Side-chain requirements for a nanobody against the bacterial toxin CcdB

The site on the bacterial toxin CcdB mixes aliphatic and aromatic side chains with charged and polar groups, many of them on loops. The chemical problem for a binder is to fit this uneven surface while making up for the water it displaces. Here the binder is a 125-residue nanobody (VHH).

Target sequence: MSRLNLYNNHLLELAESYPYLLDIQNNQMQTGTRIVALVRKSSCSDISITSLKFSYAGEQYSASLLDLFTVSERNLTVPLAQLDHLKAALTNAVDFIFVD

Starting nanobody sequence: QVQLVESGGGSVQAGGSLRLSCAASGYTDDIKLFGWFRQAPGKEREGVAALKRSSGNGYYADSVKGRFTVSLDNAKNTVYLQMNSLKPEDTALYYCAALSVSETARGDYDFQTYWGQGTQVTVSA

Backbone model:
Amino acid sequence: MSRLNLYNNHLLELAESYPYLLDIQNNQMQTGTRIVALVRKSSCSDISITSLKFSYAGEQYSASLLDLFTVSERNLTVPLAQLDHLKAALTNAVDFIFVD
Amino acid sequence: QVQLVESGGGSVQAGGSLRLSCAASGYTDDIKLFGWFRQAPGKEREGVAALKRSSGNGYYADSVKGRFTVSLDNAKNTVYLQMNSLKPEDTALYYCAALSVSETARGDYDFQTYWGQGTQVTVSA
Repeated sequence: MSRLNLYNNHLLELAESYPYLLDIQNNQMQTGTRIVALVRKSSCSDISITSLKFSYAGEQYSASLLDLFTVSERNLTVPLAQLDHLKAALTNAVDFIFVD
Repeated sequence: QVQLVESGGGSVQAGGSLRLSCAASGYTDDIKLFGWFRQAPGKEREGVAALKRSSGNGYYADSVKGRFTVSLDNAKNTVYLQMNSLKPEDTALYYCAALSVSETARGDYDFQTYWGQGTQVTVSA
């Protein structure tokens, strides 16, 4: 399990609207659970300072840092991609949340 | 445990105003952001506004800028969403959210989002 891995959303009720989950947890965290953000197609309703935008499979997506879940690692299957290029954007969003 | 309770929803004609309230209980210093989300039937939940607790500054989705204002009353632990110039497309179930962020012993972050039950807003033409 790695931070910035992209997964299929195993929560089938949400998967039409939120097809993916993005792992945002530090790789040095304990095992057993992961903190994930819900991923949806980008829209005008994205709040830019708390959203991570990215491309995957020819489409534009957004992950909101206000849409976080804790999930069991056993429900996360093989990662679809590792989005390491988002590391700086994630760090900036977290710094915004903490820094006054 | 943080609990969020929304109120103030209702029915209004287009062009009208409503003020939503979100009362927070179990409030801790780890809460850094409040957010308002909405979900219309058959549509995905979408962000509407966020408020940074420390500054009181509000941030908005483009679809509501200039019409909606988010604010916080620290004495009452209550977040407000003032909705002006309402349109039928604003019809949705509105949710309050709170983001808790704390540092771990390993020097990283733990996140937790708390959600309210929602309050219905209906805007008729």

All structures are computed rather than measured, and every statement about binding is a prediction drawn from the modelled interface. A script chooses the substitutions and applies them to the best design so far, called the baseline. Numbering runs sequentially along each chain, without an antibody scheme. CcdB residues are marked as the target's, and all others belong to the nanobody.

Trial 1. A105P/R106G/F111L/T113S changes CDR3 of the starting design, which has no reliable placement on the target and hence no contacts to assign to the old residues. Predicted affinity rises, and the variant becomes the baseline. L111 now rests against target I24 and V94, while S113 lies against target L68 and hydrogen bonds to its backbone. P105 only grazes target Q28, and G106 makes no lasting contact. A leucine fitted to an aliphatic patch and a hydroxyl paired with backbone plausibly anchor the loop, although proline and glycine may also reshape it, and no single substitution can be credited.

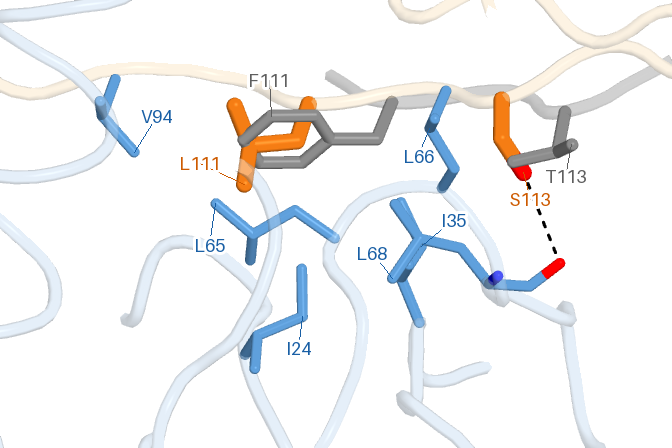
F111L and T113S are shown near target I24, L68 and V94, with old side chains in gray, new ones in orange and target residues in blue. These views use one predicted model apiece and draw its polar contacts as dashes; the description keeps to bonds found in a majority of the models.

Trial 2. L99Y replaces a CDR3 leucine that sits against target L65 and I97. The result is a fall in predicted affinity. Y99 instead meets target L66 and hydrogen bonds to its backbone, and the backbone of R45 gains a bond to target Y18. However, L33, K52 and Y109 lose their packing with target T50, I97 and D95, respectively. The larger ring probably shifts the interface, costing more in nonpolar fit than the new hydrogen bonds return.

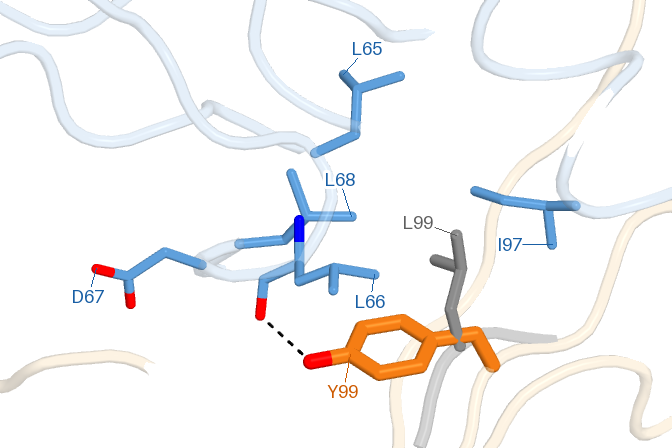
L99Y is shown with target L65, L66 and I97.

Trial 3. L33M alters a CDR1 leucine in contact with target T50, L66 and I97. Predicted affinity falls. M33 keeps the same partners, and framework residues R45 and E46 gain hydrogen bonds to the target. Meanwhile, K52 loses contact with target I97, Y109 its backbone bond to target R3, and W115 its bond to the backbone of target L66. The longer, more flexible methionine may fill this space in a way that unsettles other contacts.

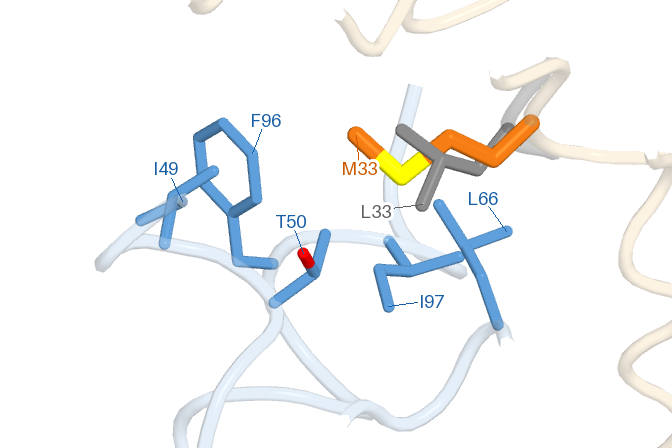
L33M appears among target T50, L66 and I97.

Trial 4. K32R/P105A changes a CDR1 lysine lying along target I97 and F98 and the CDR3 proline that brushes target Q28. Predicted affinity is essentially unchanged, so the baseline stays. R32 and A105 reproduce the old contacts, while E46 gains packing with target S45 and Y109 loses its backbone bond to target R3. Lysine and arginine both have an aliphatic stem, which likely lets either cover this nonpolar surface.

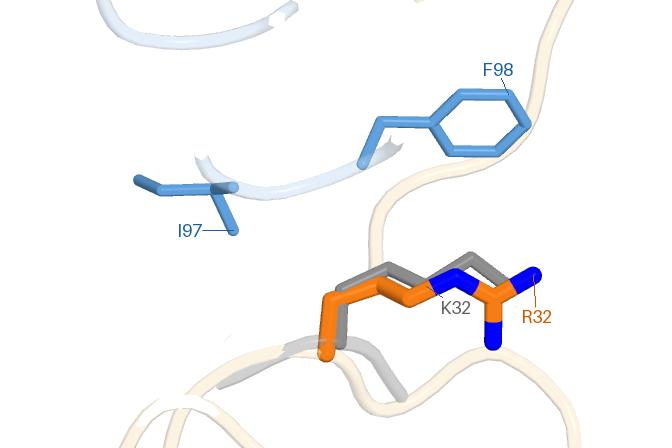
K32R is drawn beside target I97 and F98.

Trial 5. S54N/L99F replaces a CDR2 serine at the fringe of target V99 and D100, along with the leucine that meets target L65 and I97. Predicted affinity falls sharply. The variant cannot be placed with confidence, so its contacts are unknown. Together with trial 2, this suggests that an aromatic ring fits poorly at position 99, though the asparagine may share responsibility.

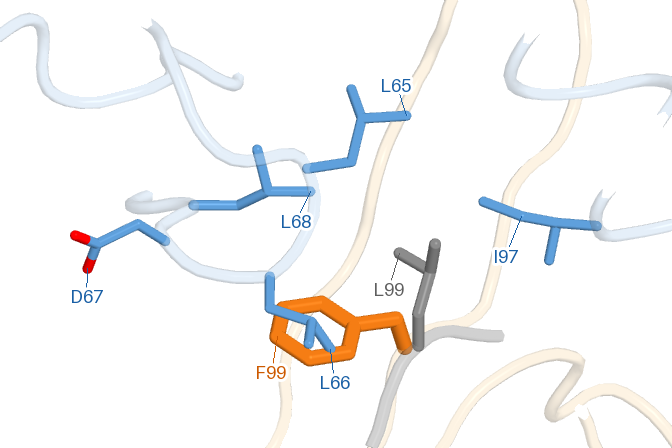
L99F is laid onto the baseline pose near target L65, L66 and I97.

Trial 6. Y59F/D108H alters a CDR2 tyrosine resting on target I49 and F96, and a CDR3 aspartate that forms a salt bridge with target R3 and touches target N26. The pair lowers predicted affinity, and no dependable binding mode emerges. Phenylalanine removes a hydroxyl, while histidine exchanges a negative charge for a bulkier ring near an arginine. Either could be responsible, and the trial does not separate them.

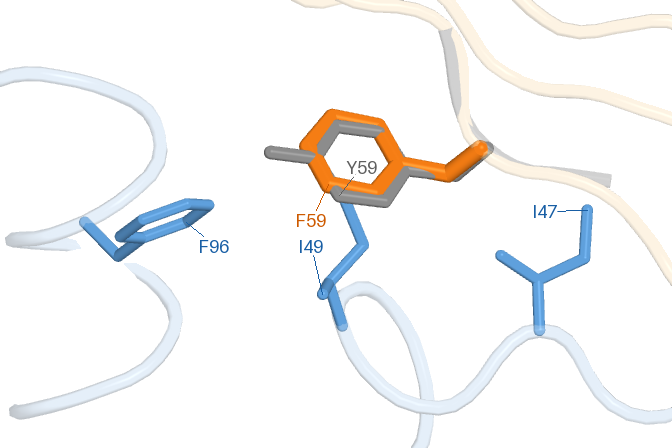
Y59F is shown with target I47, I49 and F96.

Trial 7. Y109T replaces a CDR3 tyrosine that lies across target V94, D95 and F98, hydrogen bonds to that aspartate, and bonds through its own backbone to target R3. Predicted affinity falls with this single substitution. T109 retains only the contact with target F98. Nearby, T104 loses its hydrogen bond to target N26, and D108 its salt bridge to target R3. Threonine appears too short to span this helical surface, where the tyrosine may also brace the surrounding loop.

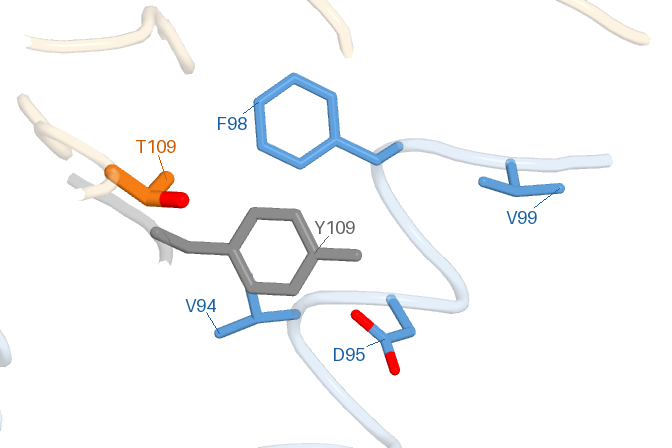
Y109T is drawn against target V94, D95 and F98.

Trial 8. Y59S/A98I changes the tyrosine on target I49 and F96 and a CDR3 alanine that scarcely reaches target L66. Predicted affinity holds about level, and neither substitution is kept. S59 still meets target I49, and I98 remains marginal. L33 and A50 also gain contact with target I49, while L99 loses target I97. These shifts may offset one another, suggesting that the ring at position 59 is dispensable, at least alongside A98I.

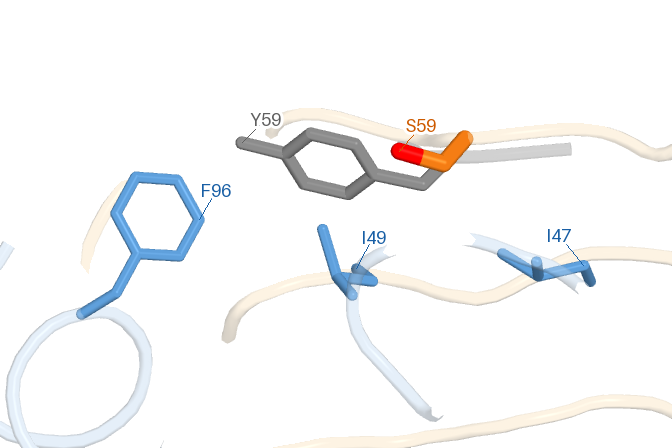
Y59S appears next to target I47, I49 and F96.

Trial 9. Y59R alone replaces the same tyrosine, whose partners are target I49 and F96. Here predicted affinity falls, and the nanobody's position becomes uncertain. Since serine is tolerated in trial 8, the likelier cause is the arrival of a long, charged side chain beside nonpolar residues, rather than the loss of the ring.

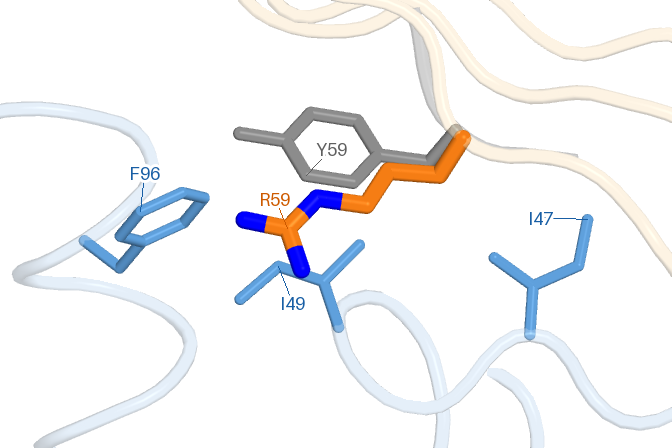
Y59R is shown facing target I47, I49 and F96.

Trial 10. K52V/S54G/Y109A/S113I spans CDR2 and CDR3. K52 lies against target F96 and I97 and hydrogen bonds to the backbone of target F96 and V99, while S54 skims target V99 and D100. Y109 covers target V94, D95 and F98, and S113 bonds to the backbone of target L68. A large fall in predicted affinity follows, leaving no credible arrangement of the complex. None of the new residues can form a side-chain hydrogen bond, so several anchors are probably lost together, in shares that cannot be assigned.

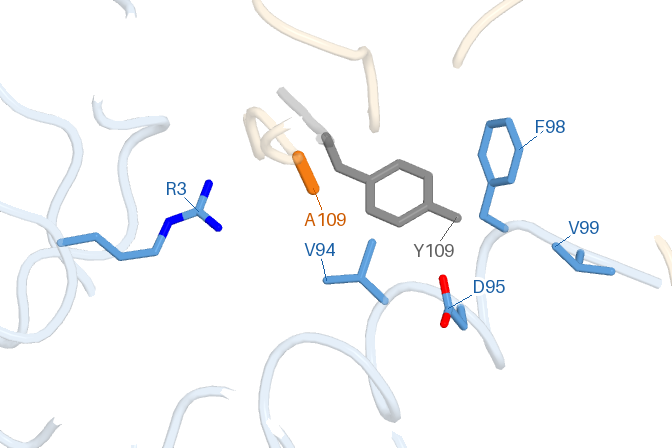
Y109A is superimposed on the baseline pose with target R3, V94, D95 and F98.

Trial 11. V101T/L111R changes two CDR3 residues, the valine touching target F98 and the leucine touching target I24 and V94. Predicted affinity falls steeply, and the model yields no trustworthy contacts. Pressing arginine's charge into an aliphatic patch is a plausible cause, although threonine also brings a hydroxyl to a nonpolar contact.

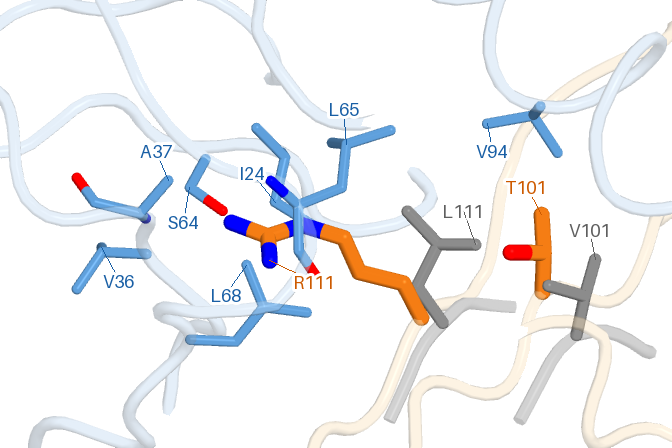
L111R and V101T are laid onto the baseline pose, with target I24, L65, L68 and V94 drawn.

Trial 12. L33Y substitutes the CDR1 leucine that sits among target T50, L66 and I97. The fall in predicted affinity is large, and the nanobody no longer settles into a clear orientation. Read alongside the methionine result, this points to a space sensitive to shape, probably too confined for a rigid phenol ring.

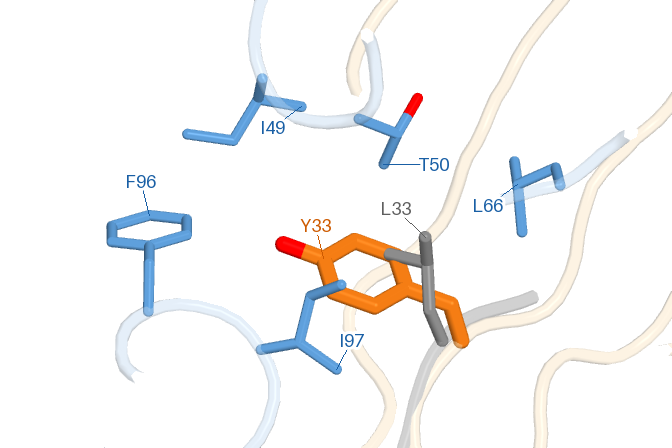
L33Y is drawn with target I49, T50, L66 and I97.

Trial 13. D110N/L111V alters adjacent CDR3 residues, an aspartate hydrogen bonded to target N26 and the leucine on target I24 and V94. Predicted affinity falls, with the complex too uncertain to read. Valine stays nonpolar but may not reach as far into the patch as leucine. The loss of charge at position 110 could also contribute.

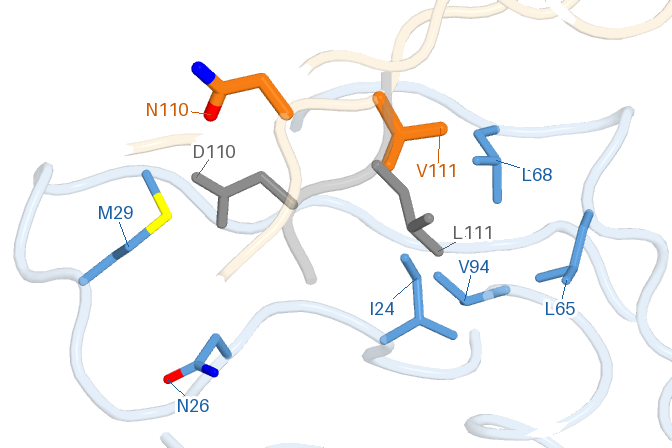
L111V and D110N are shown near target I24, N26 and V94.

Trial 14. K52M/D108N replaces the lysine bonded to the backbone of target F96 and V99 and the aspartate paired with target R3. These substitutions lower predicted affinity and leave no well-defined placement. Each roughly preserves size while removing a charge. Methionine cannot donate lysine's hydrogen bonds, which offers a reasonable explanation, but its effect is not isolated from that of D108N.

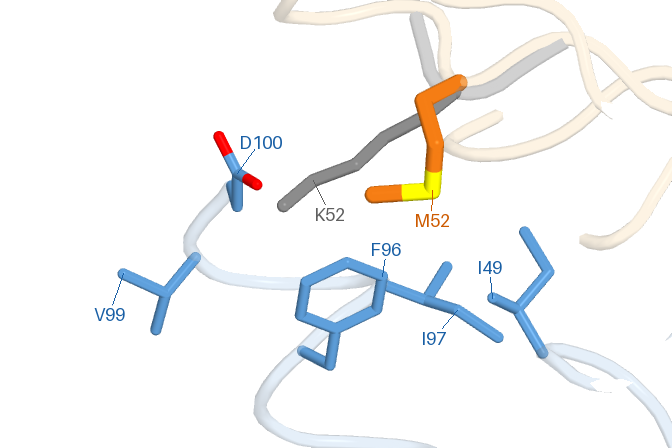
K52M appears beside target F96, I97 and V99.

Trial 15. D108G/Q112A shortens two CDR3 residues: the aspartate that pairs with target R3 and touches target N26, and a glutamine in glancing contact with target I35, L68 and T70. Predicted affinity rises, and both substitutions enter the baseline. G108 only brushes target N26, as A112 does target L68. The salt bridge is gone, along with the backbone bond from Y109 to target R3, while E46 gains packing with target S45. These contacts do not explain the gain. Glycine may allow a loop conformation less accessible to aspartate, histidine or asparagine, or trimming the glutamine may help.

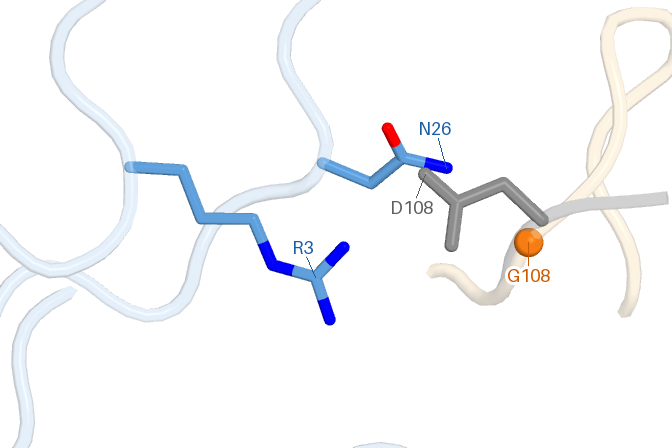
D108G is shown with target R3 and N26.

Trial 16. L33I changes the CDR1 leucine, which in the current baseline touches target I49, T50, L66 and I97. The outcome is a rise in predicted affinity, making this variant the baseline. I33 keeps target I49, T50 and I97 but leaves target L66, and W115 loses its packing with target D67. Added contact therefore cannot account for the result. Isoleucine, branched nearer the backbone, may fit with less strain than leucine, the longer methionine or the bulkier tyrosine.

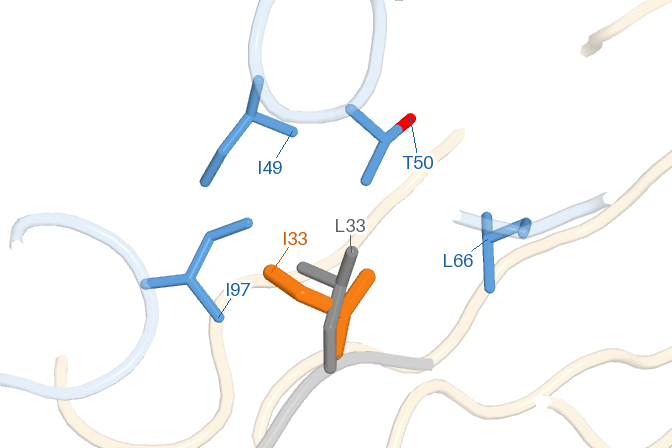
L33I is drawn among target I49, T50, L66 and I97.

Trial 17. S54A/T104I/Y109T/S113N alters CDR2 and CDR3. In the baseline, S54 rests on target D100, T104 hydrogen bonds to target N26, and Y109 covers target V94, D95 and F98 while bonding to the aspartate. S113 lies against target L66 and L68 and bonds to the backbone of both. Predicted affinity falls markedly, and no reliable complex is obtained. Y109T is already unfavorable alone in trial 7, and removing the hydroxyl at position 104 or enlarging residue 113 may add to the cost.

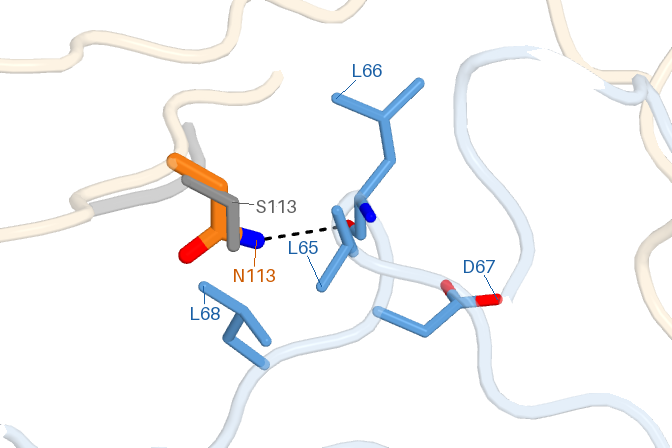
S113N is shown beside target L65, L66, D67 and L68.

The best design is the one from trial 16, which carries L33I/A105P/R106G/D108G/F111L/Q112A/T113S. Its predicted affinity is far above that of the start, and its interface is modelled with moderate confidence.

Final nanobody sequence: QVQLVESGGGSVQAGGSLRLSCAASGYTDDIKIFGWFRQAPGKEREGVAALKRSSGNGYYADSVKGRFTVSLDNAKNTVYLQMNSLKPEDTALYYCAALSVSETPGGGYDLASYWGQGTQVTVSA

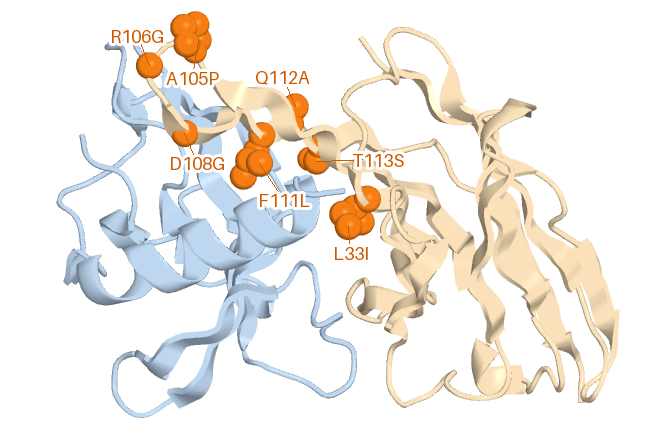
The whole final complex is shown with the target in pale blue, the nanobody in pale orange and side chains that differ from the start as orange spheres.

The predictions favor a binder that covers the target's nonpolar surface with medium-sized, branched aliphatic side chains. I33 meets target I49, T50 and I97, L99 meets target L65, L66 and I97, and L111 meets target I24 and V94. Position 109 is best served by tyrosine, which packs across the helix and hydrogen bonds to target D95. V101 and the stem of K32 help cover target F98, and arginine appears equally acceptable at position 32.

Around this core, the favored design directs polar groups at the target's backbone: K52 to target F96 and V99, the small S113 to target L66 and L68, and framework W115 to target L66. T104 bonds to target N26, and framework E44 and R45 form salt bridges with target R40 and D67, respectively. None of these polar contacts is tested in isolation. Small residues at positions 108 and 112 are favored as a pair, even at the price of a salt bridge.

The predictions argue against methionine or tyrosine at position 33, aromatic rings at 99, arginine at 59 and a short side chain at 109. With less certainty, because the evidence comes from combined substitutions, they also disfavor a charged or shorter residue at 111, a nonpolar one at 52 and a larger one at 113.